Engineer: The target is a DinB family protein from Flavobacterium, possibly a single domain of it: MIHFYAYQIEEIIKETKKSHLININWDYSFKSSADKWSKSEVMGHLIDSAINNLRRFTESQFSEKPYLVTAYNQDELVRVNKYQKKKFEDLLKLWCQLNKQIAFILKDVSEEQLKTKINLYDLSICDLEFLIEDYITHMRHHLKQIFEE

The starting binder is a 94-residue minibinder: NLVEKLAKDMRKFKKAERKFKKAGPNFSFELAVDFLEKRHHARRSAYRFLRAASGGSSSSSSDDDDDGGKEYAPVDPSSPETKELAAFLKKFLQ

In silico complex, binder last:
Amino acid sequence: MIHFYAYQIEEIIKETKKSHLININWDYSFKSSADKWSKSEVMGHLIDSAINNLRRFTESQFSEKPYLVTAYNQDELVRVNKYQKKKFEDLLKLWCQLNKQIAFILKDVSEEQLKTKINLYDLSICDLEFLIEDYITHMRHHLKQIFEE
Amino acid sequence: NLVEKLAKDMRKFKKAERKFKKAGPNFSFELAVDFLEKRHHARRSAYRFLRAASGGSSSSSSDDDDDGGKEYAPVDPSSPETKELAAFLKKFLQ
């Protein structure tokens, strides 16, 4: 199963590009209410997730164990990065490149490295495989939010 | 409640596990994704229960709050039922 995580991410990239092309005429900046994210803002949140998890997946390979994972302020990051004001196409391109790098890194992660202990938010000890699976699950959830809701 | 959620996630995982094992080496991409996703949800619920059983928060262990920030009723860490389930889950998570 080691190579399956990178393969999943590569397939998600392909599927997402297709979904965007099928729905090229959508208004990705539409906000149903002021306190809900637009589709562009959801994609921006996925960019933030990719940035933070690329750091986690790389730093955990050379840091003290258990590797400390801290939360990030998702609402403030979406606001400060101004994703609502960006073209969805530009957000998609950035998201794609970040995930291509994540997939590239994950191809070389060993079974032993997947067992690297993670201090998750100072709440529990899990492992790197859990963190990778959580990243992919979270990404699929929000892509459904963009393209299937 | 948290025990009910854990039981549901474990049932879904065990069902997906049986399907995945039955397919053998000719499993499809979709079957493998379903198996891994169900396993992840079961593992996440197990970590959530173990944290609550230690007197901690019953909050989600993900980057954002998949269930809207829902916090379940406290788990009694001293009950025999809690201790037995915790031991089982620690073995499951190995």
């Amino acid at each position: 199963m080691i190579h399956f995580y990178a393969y999943q991410i590569e397939e998600i990239i392909k599927e997402t590009k297709k979904s965007h092309l099928i729905n090229i005429n959508w208004d990705y900046s539409f906000k149903s209410s002021a306190d809900k994210w637009s589709k562009s803002e959801v994609m921006g949140h996925l960019i933030d997730s990719a940035i933070n998890n690329l750091r986690r997946f790389t730093e955990s390979q050379f840091s003290e164990k258990p590797y400390l994972v801290t939360a990030y302020n998702q609402d403030e990051l979406v606001r400060v990065n101004k994703y609502q004001k960006k073209k969805f196409e530009d957000l998609l391109k950035l998201w794609c490149q970040l995930n291509k790098q994540i997939a590239f890194i994950l191809k070389d992660v060993s079974e032993e490295q997947l067992k690297t202990k993670i201090n998750l938010y100072d709440l529990s000890i899990c492992d790197l495989e859990f963190l990778i699976e959580d990243y992919i699950t979270h990404m699929r959830h929000h892509l459904k939010q963009i393209f299937e809701e | 409640n948290l025990v009910e959620k854990l039981a549901k996630d474990m049932r879904k995982f065990k069902k997906a596990e049986r399907k995945f094992k039955k397919a053998g080496p000719n499993f499809s991409f979709e079957l493998a994704v379903d198996f891994l996703e169900k396993r992840h949800h079961a593992r996440r619920s197990a970590y959530r229960f173990l944290r609550a059983a230690s007197g901690g928060s019953s909050s989600s262990s993900s980057d954002d709050d998949d269930d809207g920030g829902k916090e379940y009723a406290p788990v009694d860490p001293s009950s025999p039922e809690t201790k037995e389930l915790a031991a089982f889950l620690k073995k499951f998570l190995q």

Where do they meet?

Analyst: The binder's second helix lies across target helices bearing F4, Y7, Q8, F130, E133 and R140, and reaches the target loop around L123. An acidic binder loop sits near the target's histidines. Every structure here is predicted, and every outcome is a computed judgement of the interface, unconfirmed by experiment.

Engineer: What about F29W? The binder's F29, in the second helix, rests against the target's F4, Y7, Q8 and E11.

Analyst: It ranks far worse than the start. Tryptophan keeps the other contacts but loses F4, perhaps because its larger ring cannot settle in the same place.

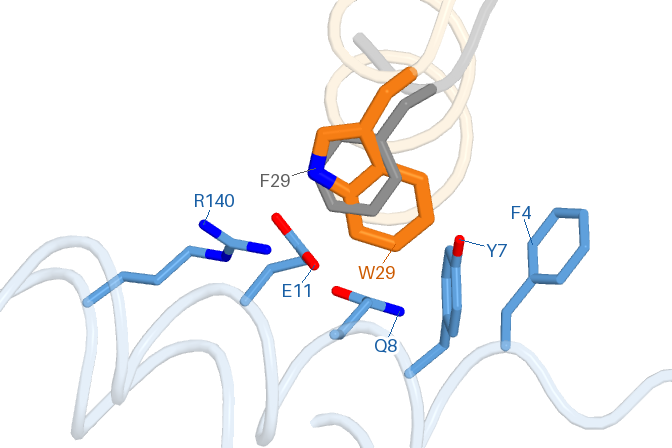
F29W beside target F4, Y7, Q8, E11 and R140, with the old side chain gray, the new one orange and target residues blue. Dashes in these pictures mark polar contacts in a single prediction; some don't hold up in repeat predictions, and the text doesn't count them.

Engineer: And R39N/D64N? R39 hydrogen-bonds to target Y5 and forms salt bridges with E129 and E133, while D64, in the loop, hydrogen-bonds to target H45, H138 and H142.

Analyst: Predicted binding is greatly reduced. N39 has no lasting partner, and N64 only grazes target D134, T137 and H138. Both lose a charge that probably suited their surroundings, so either could be responsible.

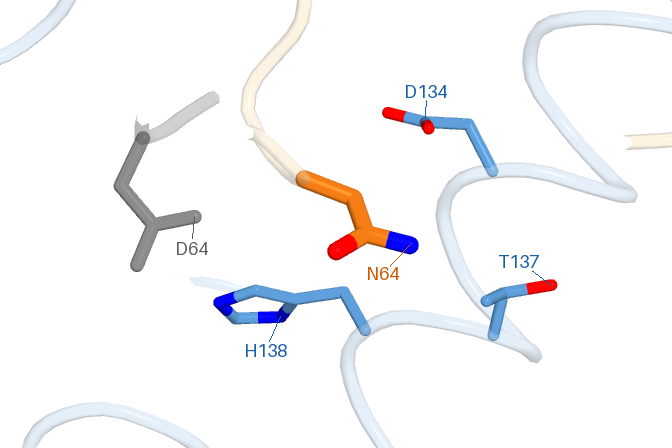
D64N near target D134, T137 and H138, with the old binder overlaid on the new pose.

Engineer: Take R43N/Y47M. Both original residues touch target F130; R43 also pairs with D127 and E133, and Y47 leans on C126.

Analyst: Predicted binding is essentially unchanged, so the start stays. N43 keeps only F130, while M47 covers both C126 and F130. The salt bridges from R43 seem dispensable, at least in this combination.

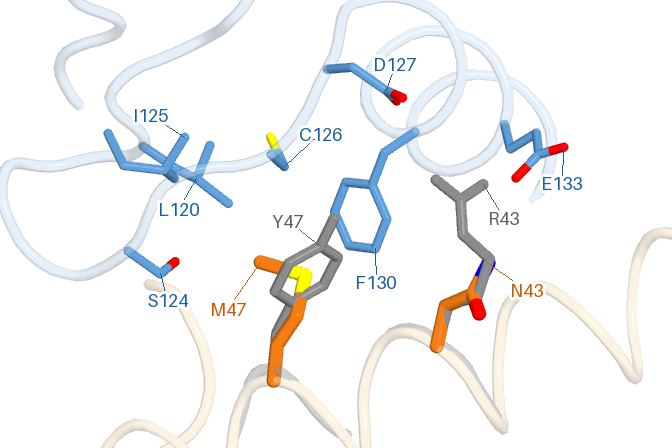
R43N/Y47M beside target C126, D127, F130 and E133.

Engineer: F35, also in the second helix, touches only target M1. How does F35L fare?

Analyst: It is inferior by the score. Leucine makes no consistent contact, probably lacking the ring's reach.

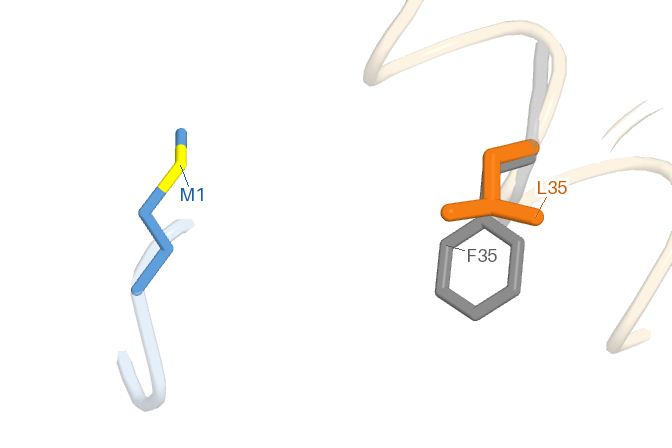
F35L beside target M1.

Engineer: R39H/R51K replaces the arginine bonded to target Y5, E129 and E133, and another lying against L123.

Analyst: That mutant is expected to be a weaker binder. K51 touches target D122 and L123, but H39 holds nothing. Shortening R39 is a plausible cause, though it is never replaced alone.

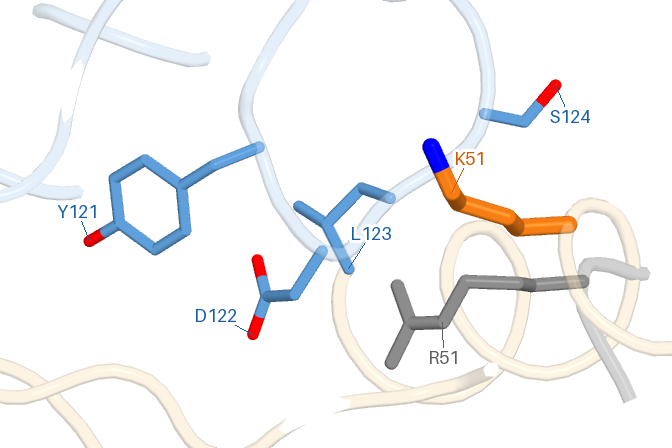
R51K beside target Y121, D122, L123 and S124.

Engineer: What of A32S/V33L? Both original residues sit against target F4, and V33 also meets Q8 and R140.

Analyst: It ranks much worse, and the binder's placement becomes uncertain. A hydroxyl and a longer side chain may fit badly against F4, but there are no reliable contacts to show it.

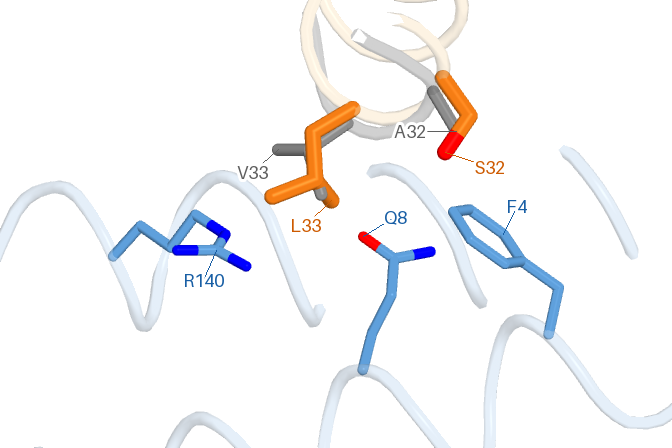
A32S/V33L with target F4, Q8 and R140.

Engineer: And A32P alone, at that same contact with target F4?

Analyst: It is expected to hurt badly, again leaving the pose unreliable. Proline lacks the backbone amide hydrogen that a helix uses, so it may distort this stretch.

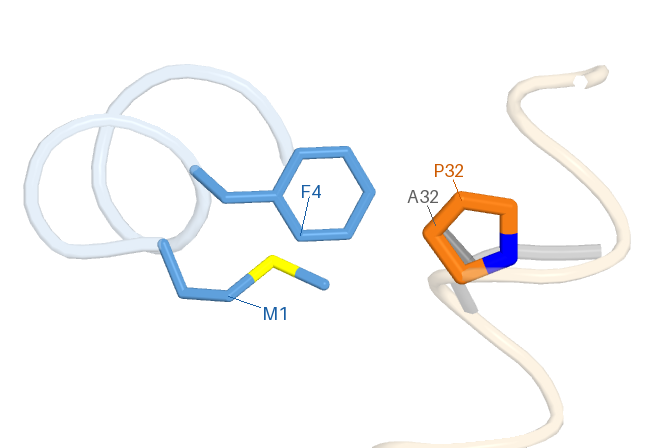
A32P near target M1 and F4, with the mutant overlaid on the earlier design's pose.

Engineer: Y47K changes the tyrosine lying over target C126 and F130.

Analyst: Predicted binding falls sharply. Lysine retains F130 but not C126. The binder's R44 gains a salt bridge to target D134, while R39 and R43 lose those to E129 and D127. A charged tip probably suits this nonpolar patch poorly.

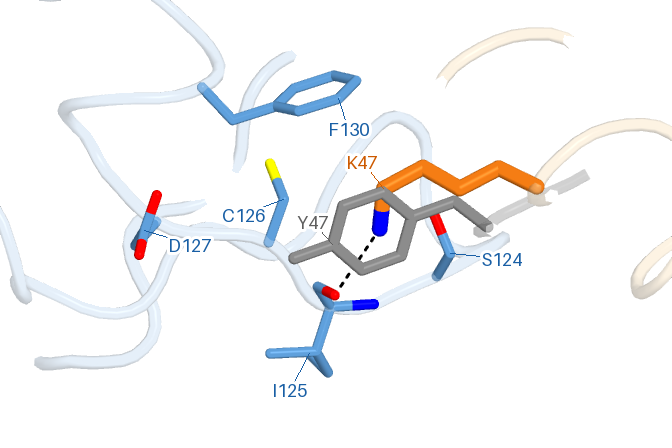
Y47K beside target C126, D127 and F130.

Engineer: How about F29M, replacing the ring against target F4, Y7, Q8 and E11?

Analyst: It ranks worse. Methionine reaches only F4 and Y7, and the binder's D63 loses its hydrogen bonds to target Y121. A flexible chain apparently covers this surface less well than a flat ring.

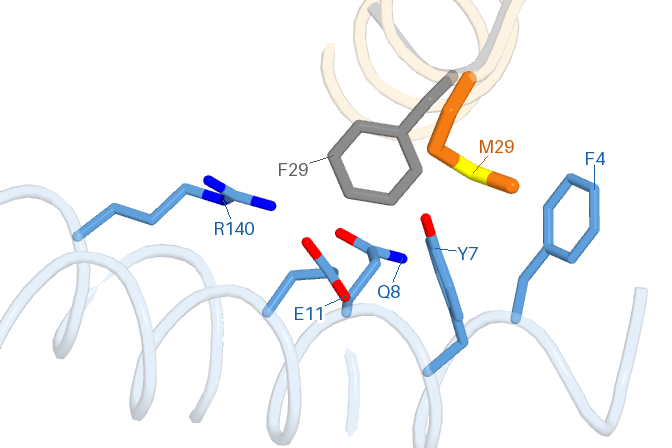
F29M with target F4, Y7, Q8 and E11.

Engineer: And Y47L, at the contact with target C126 and F130?

Analyst: The score finds it inferior. Leucine touches F130 but misses C126, as lysine does. Methionine keeps both in a mutant that holds level, which suggests that reach matters as well as nonpolar character.

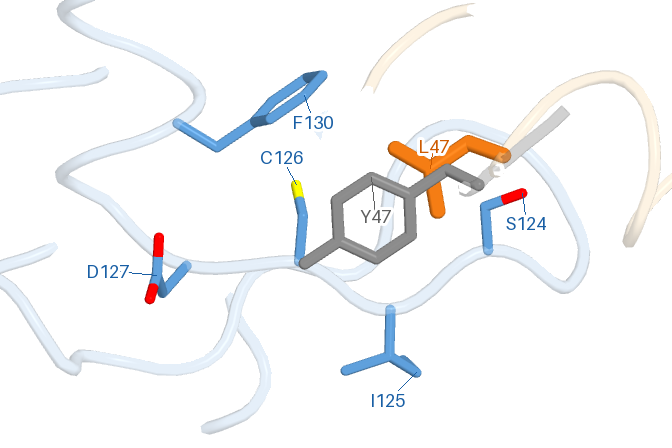
Y47L beside target C126 and F130.

Engineer: F29L/A32V changes two neighbours of target F4, with F29 also touching Y7, Q8 and E11.

Analyst: This is expected to be a far weaker binder, and the prediction cannot place it with confidence. Losing the ring could be to blame, as could crowding by a branched valine.

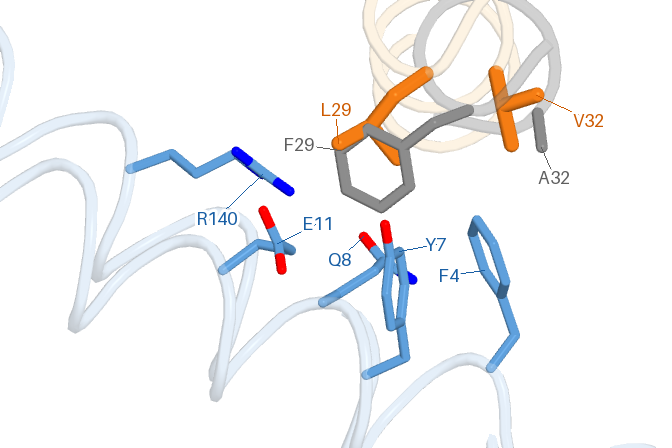
F29L/A32V with target F4, Y7, Q8 and E11.

Engineer: Consider H40F/R51H. H40 lies among target F130, E133, D134 and T137, hydrogen-bonding to D134, and R51 touches L123.

Analyst: The pair is expected to hurt. Both keep their neighbours, but phenylalanine cannot make the hydrogen bond, and the binder's F29 slips off target Q8 and E11. A nonpolar ring beside acidic groups may be the problem, though this mutant doesn't isolate it.

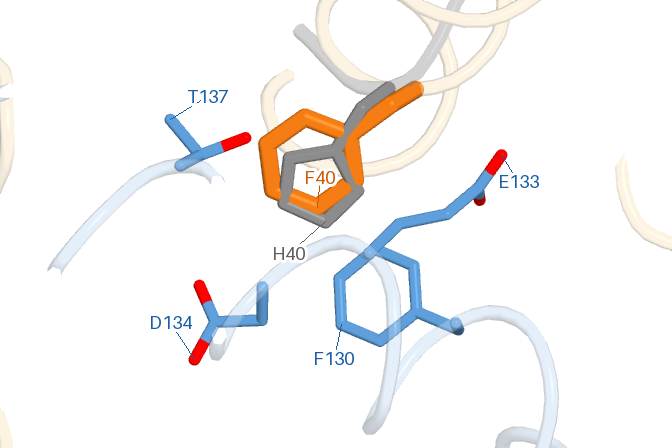
H40F among target F130, E133, D134 and T137.

Engineer: What about L36Q? That leucine, midway along the second helix, touches target F4.

Analyst: Predicted binding is improved, and this becomes the best design so far. Glutamine leaves F4, lies against target Y5 and E133, and hydrogen-bonds to Q8. Its amide seems to suit this partly polar spot, even though the binder's R39 gives up Y5 and E129.

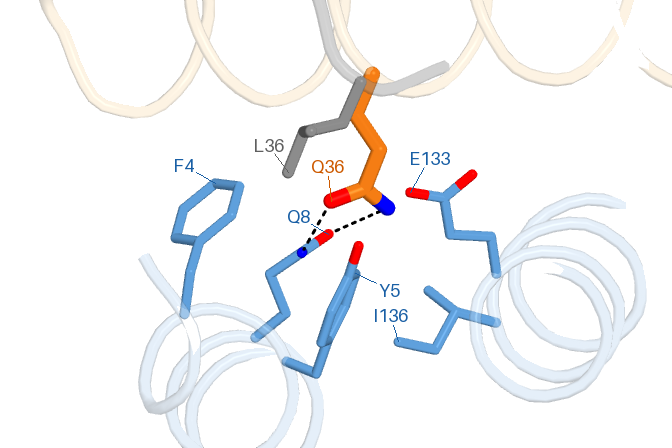
L36Q with target F4, Y5, Q8 and E133.

Engineer: On top of that comes F29Y/S54E. F29 has its contacts with target F4, Y7, Q8 and E11, while S54, late in the same helix, has no regular partner.

Analyst: It ranks better, so both replacements join L36Q. Tyrosine keeps the ring's contacts and adds a hydrogen bond to target R140. E54 just brushes target S124, and the binder's Y47 gains a backbone-to-backbone hydrogen bond with that serine. Either end of the helix could account for the gain.

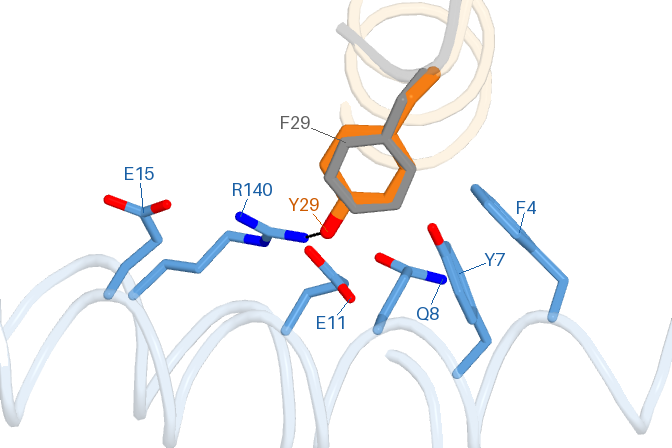
F29Y with target F4, Y7, Q8, E11 and R140.

Engineer: And R51H alone? In the best design so far, R51 touches target D122 and L123 and hydrogen-bonds to the backbone of Y121.

Analyst: It ranks about level and is not kept. Histidine bonds to the backbone of D122 and L123 instead, so it seems an adequate substitute. That hints that H40F causes the earlier loss, although the background differs.

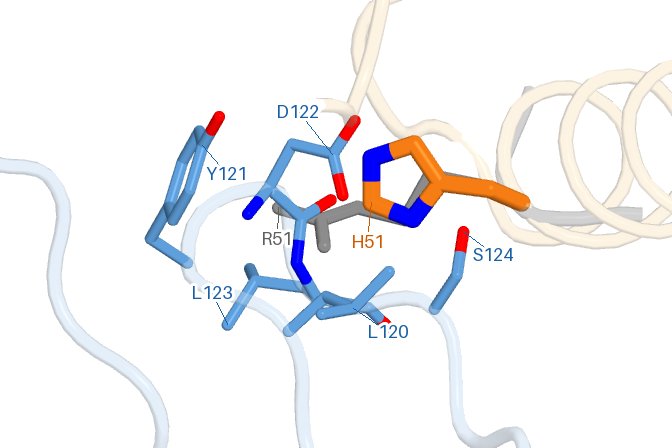
R51H beside target Y121, D122 and L123.

Engineer: S57K alters a loop serine with no persistent target contact.

Analyst: Predicted binding hardly moves, and the serine stays. Lysine finds no partner either.

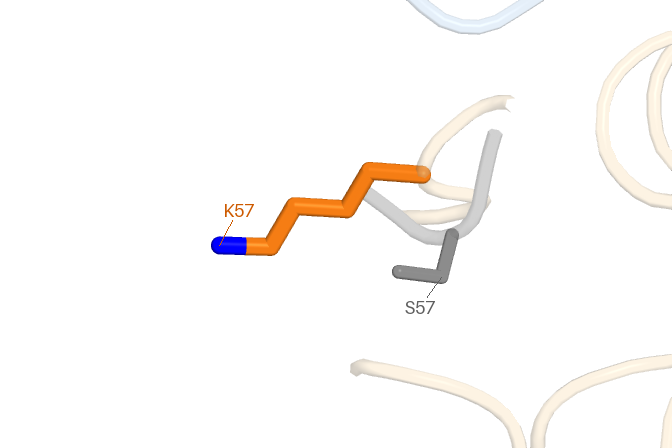
S57K, with no target residue close enough to draw.

Engineer: K19E reverses a charge in the first helix, where K19 is clear of the target.

Analyst: The score is much the same, so it isn't adopted. Glutamate also stays clear, presumably too distant for its charge to matter.

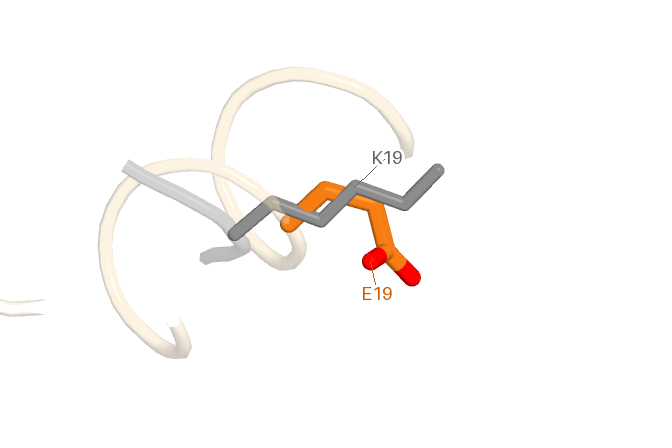
K19E, with no target residue near enough to show.

Engineer: Which design comes out best overall?

Analyst: F29Y/L36Q/S54E, which ranks better than the start and has a confidently predicted interface: NLVEKLAKDMRKFKKAERKFKKAGPNFSYELAVDFQEKRHHARRSAYRFLRAAEGGSSSSSSDDDDDGGKEYAPVDPSSPETKELAAFLKKFLQ

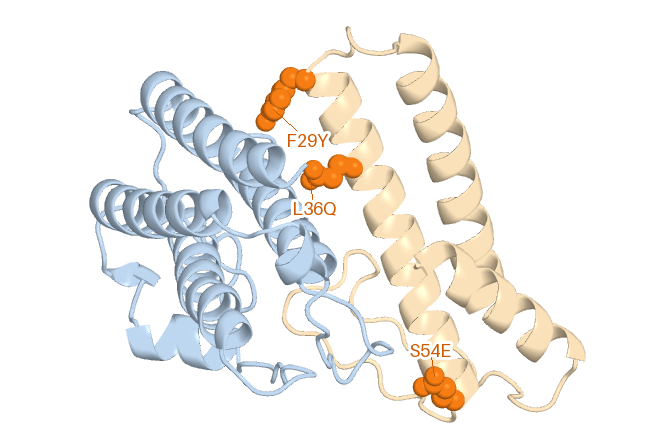
The final complex, with the target pale blue, the binder pale orange and side chains that differ from the start as orange spheres.

Engineer: So what does this target want from a binder?

Analyst: The predictions favor a helix with nonpolar anchors and polar groups between them. Binder position 29 suits a six-membered aromatic ring against target F4 and Y7, with tyrosine also reaching R140. Alanine at 32 and valine at 33 seem safest, phenylalanine outranks leucine at 35, and glutamine at 36 bonds to target Q8.

Further along, they favor keeping R39 and H40 facing the target's acidic E133 and D134, and a long, uncharged side chain at 47 spanning C126 and F130. Position 51 accepts arginine or histidine against the target loop. The case for D64 is unresolved, since it is never changed alone and is not among the final contacts.

They argue against tryptophan or methionine at 29, proline at 32, and lysine or leucine at 47. From paired replacements, they also caution against bulk at 32 and 33, shortening R39, and losing the hydrogen bonding at 40.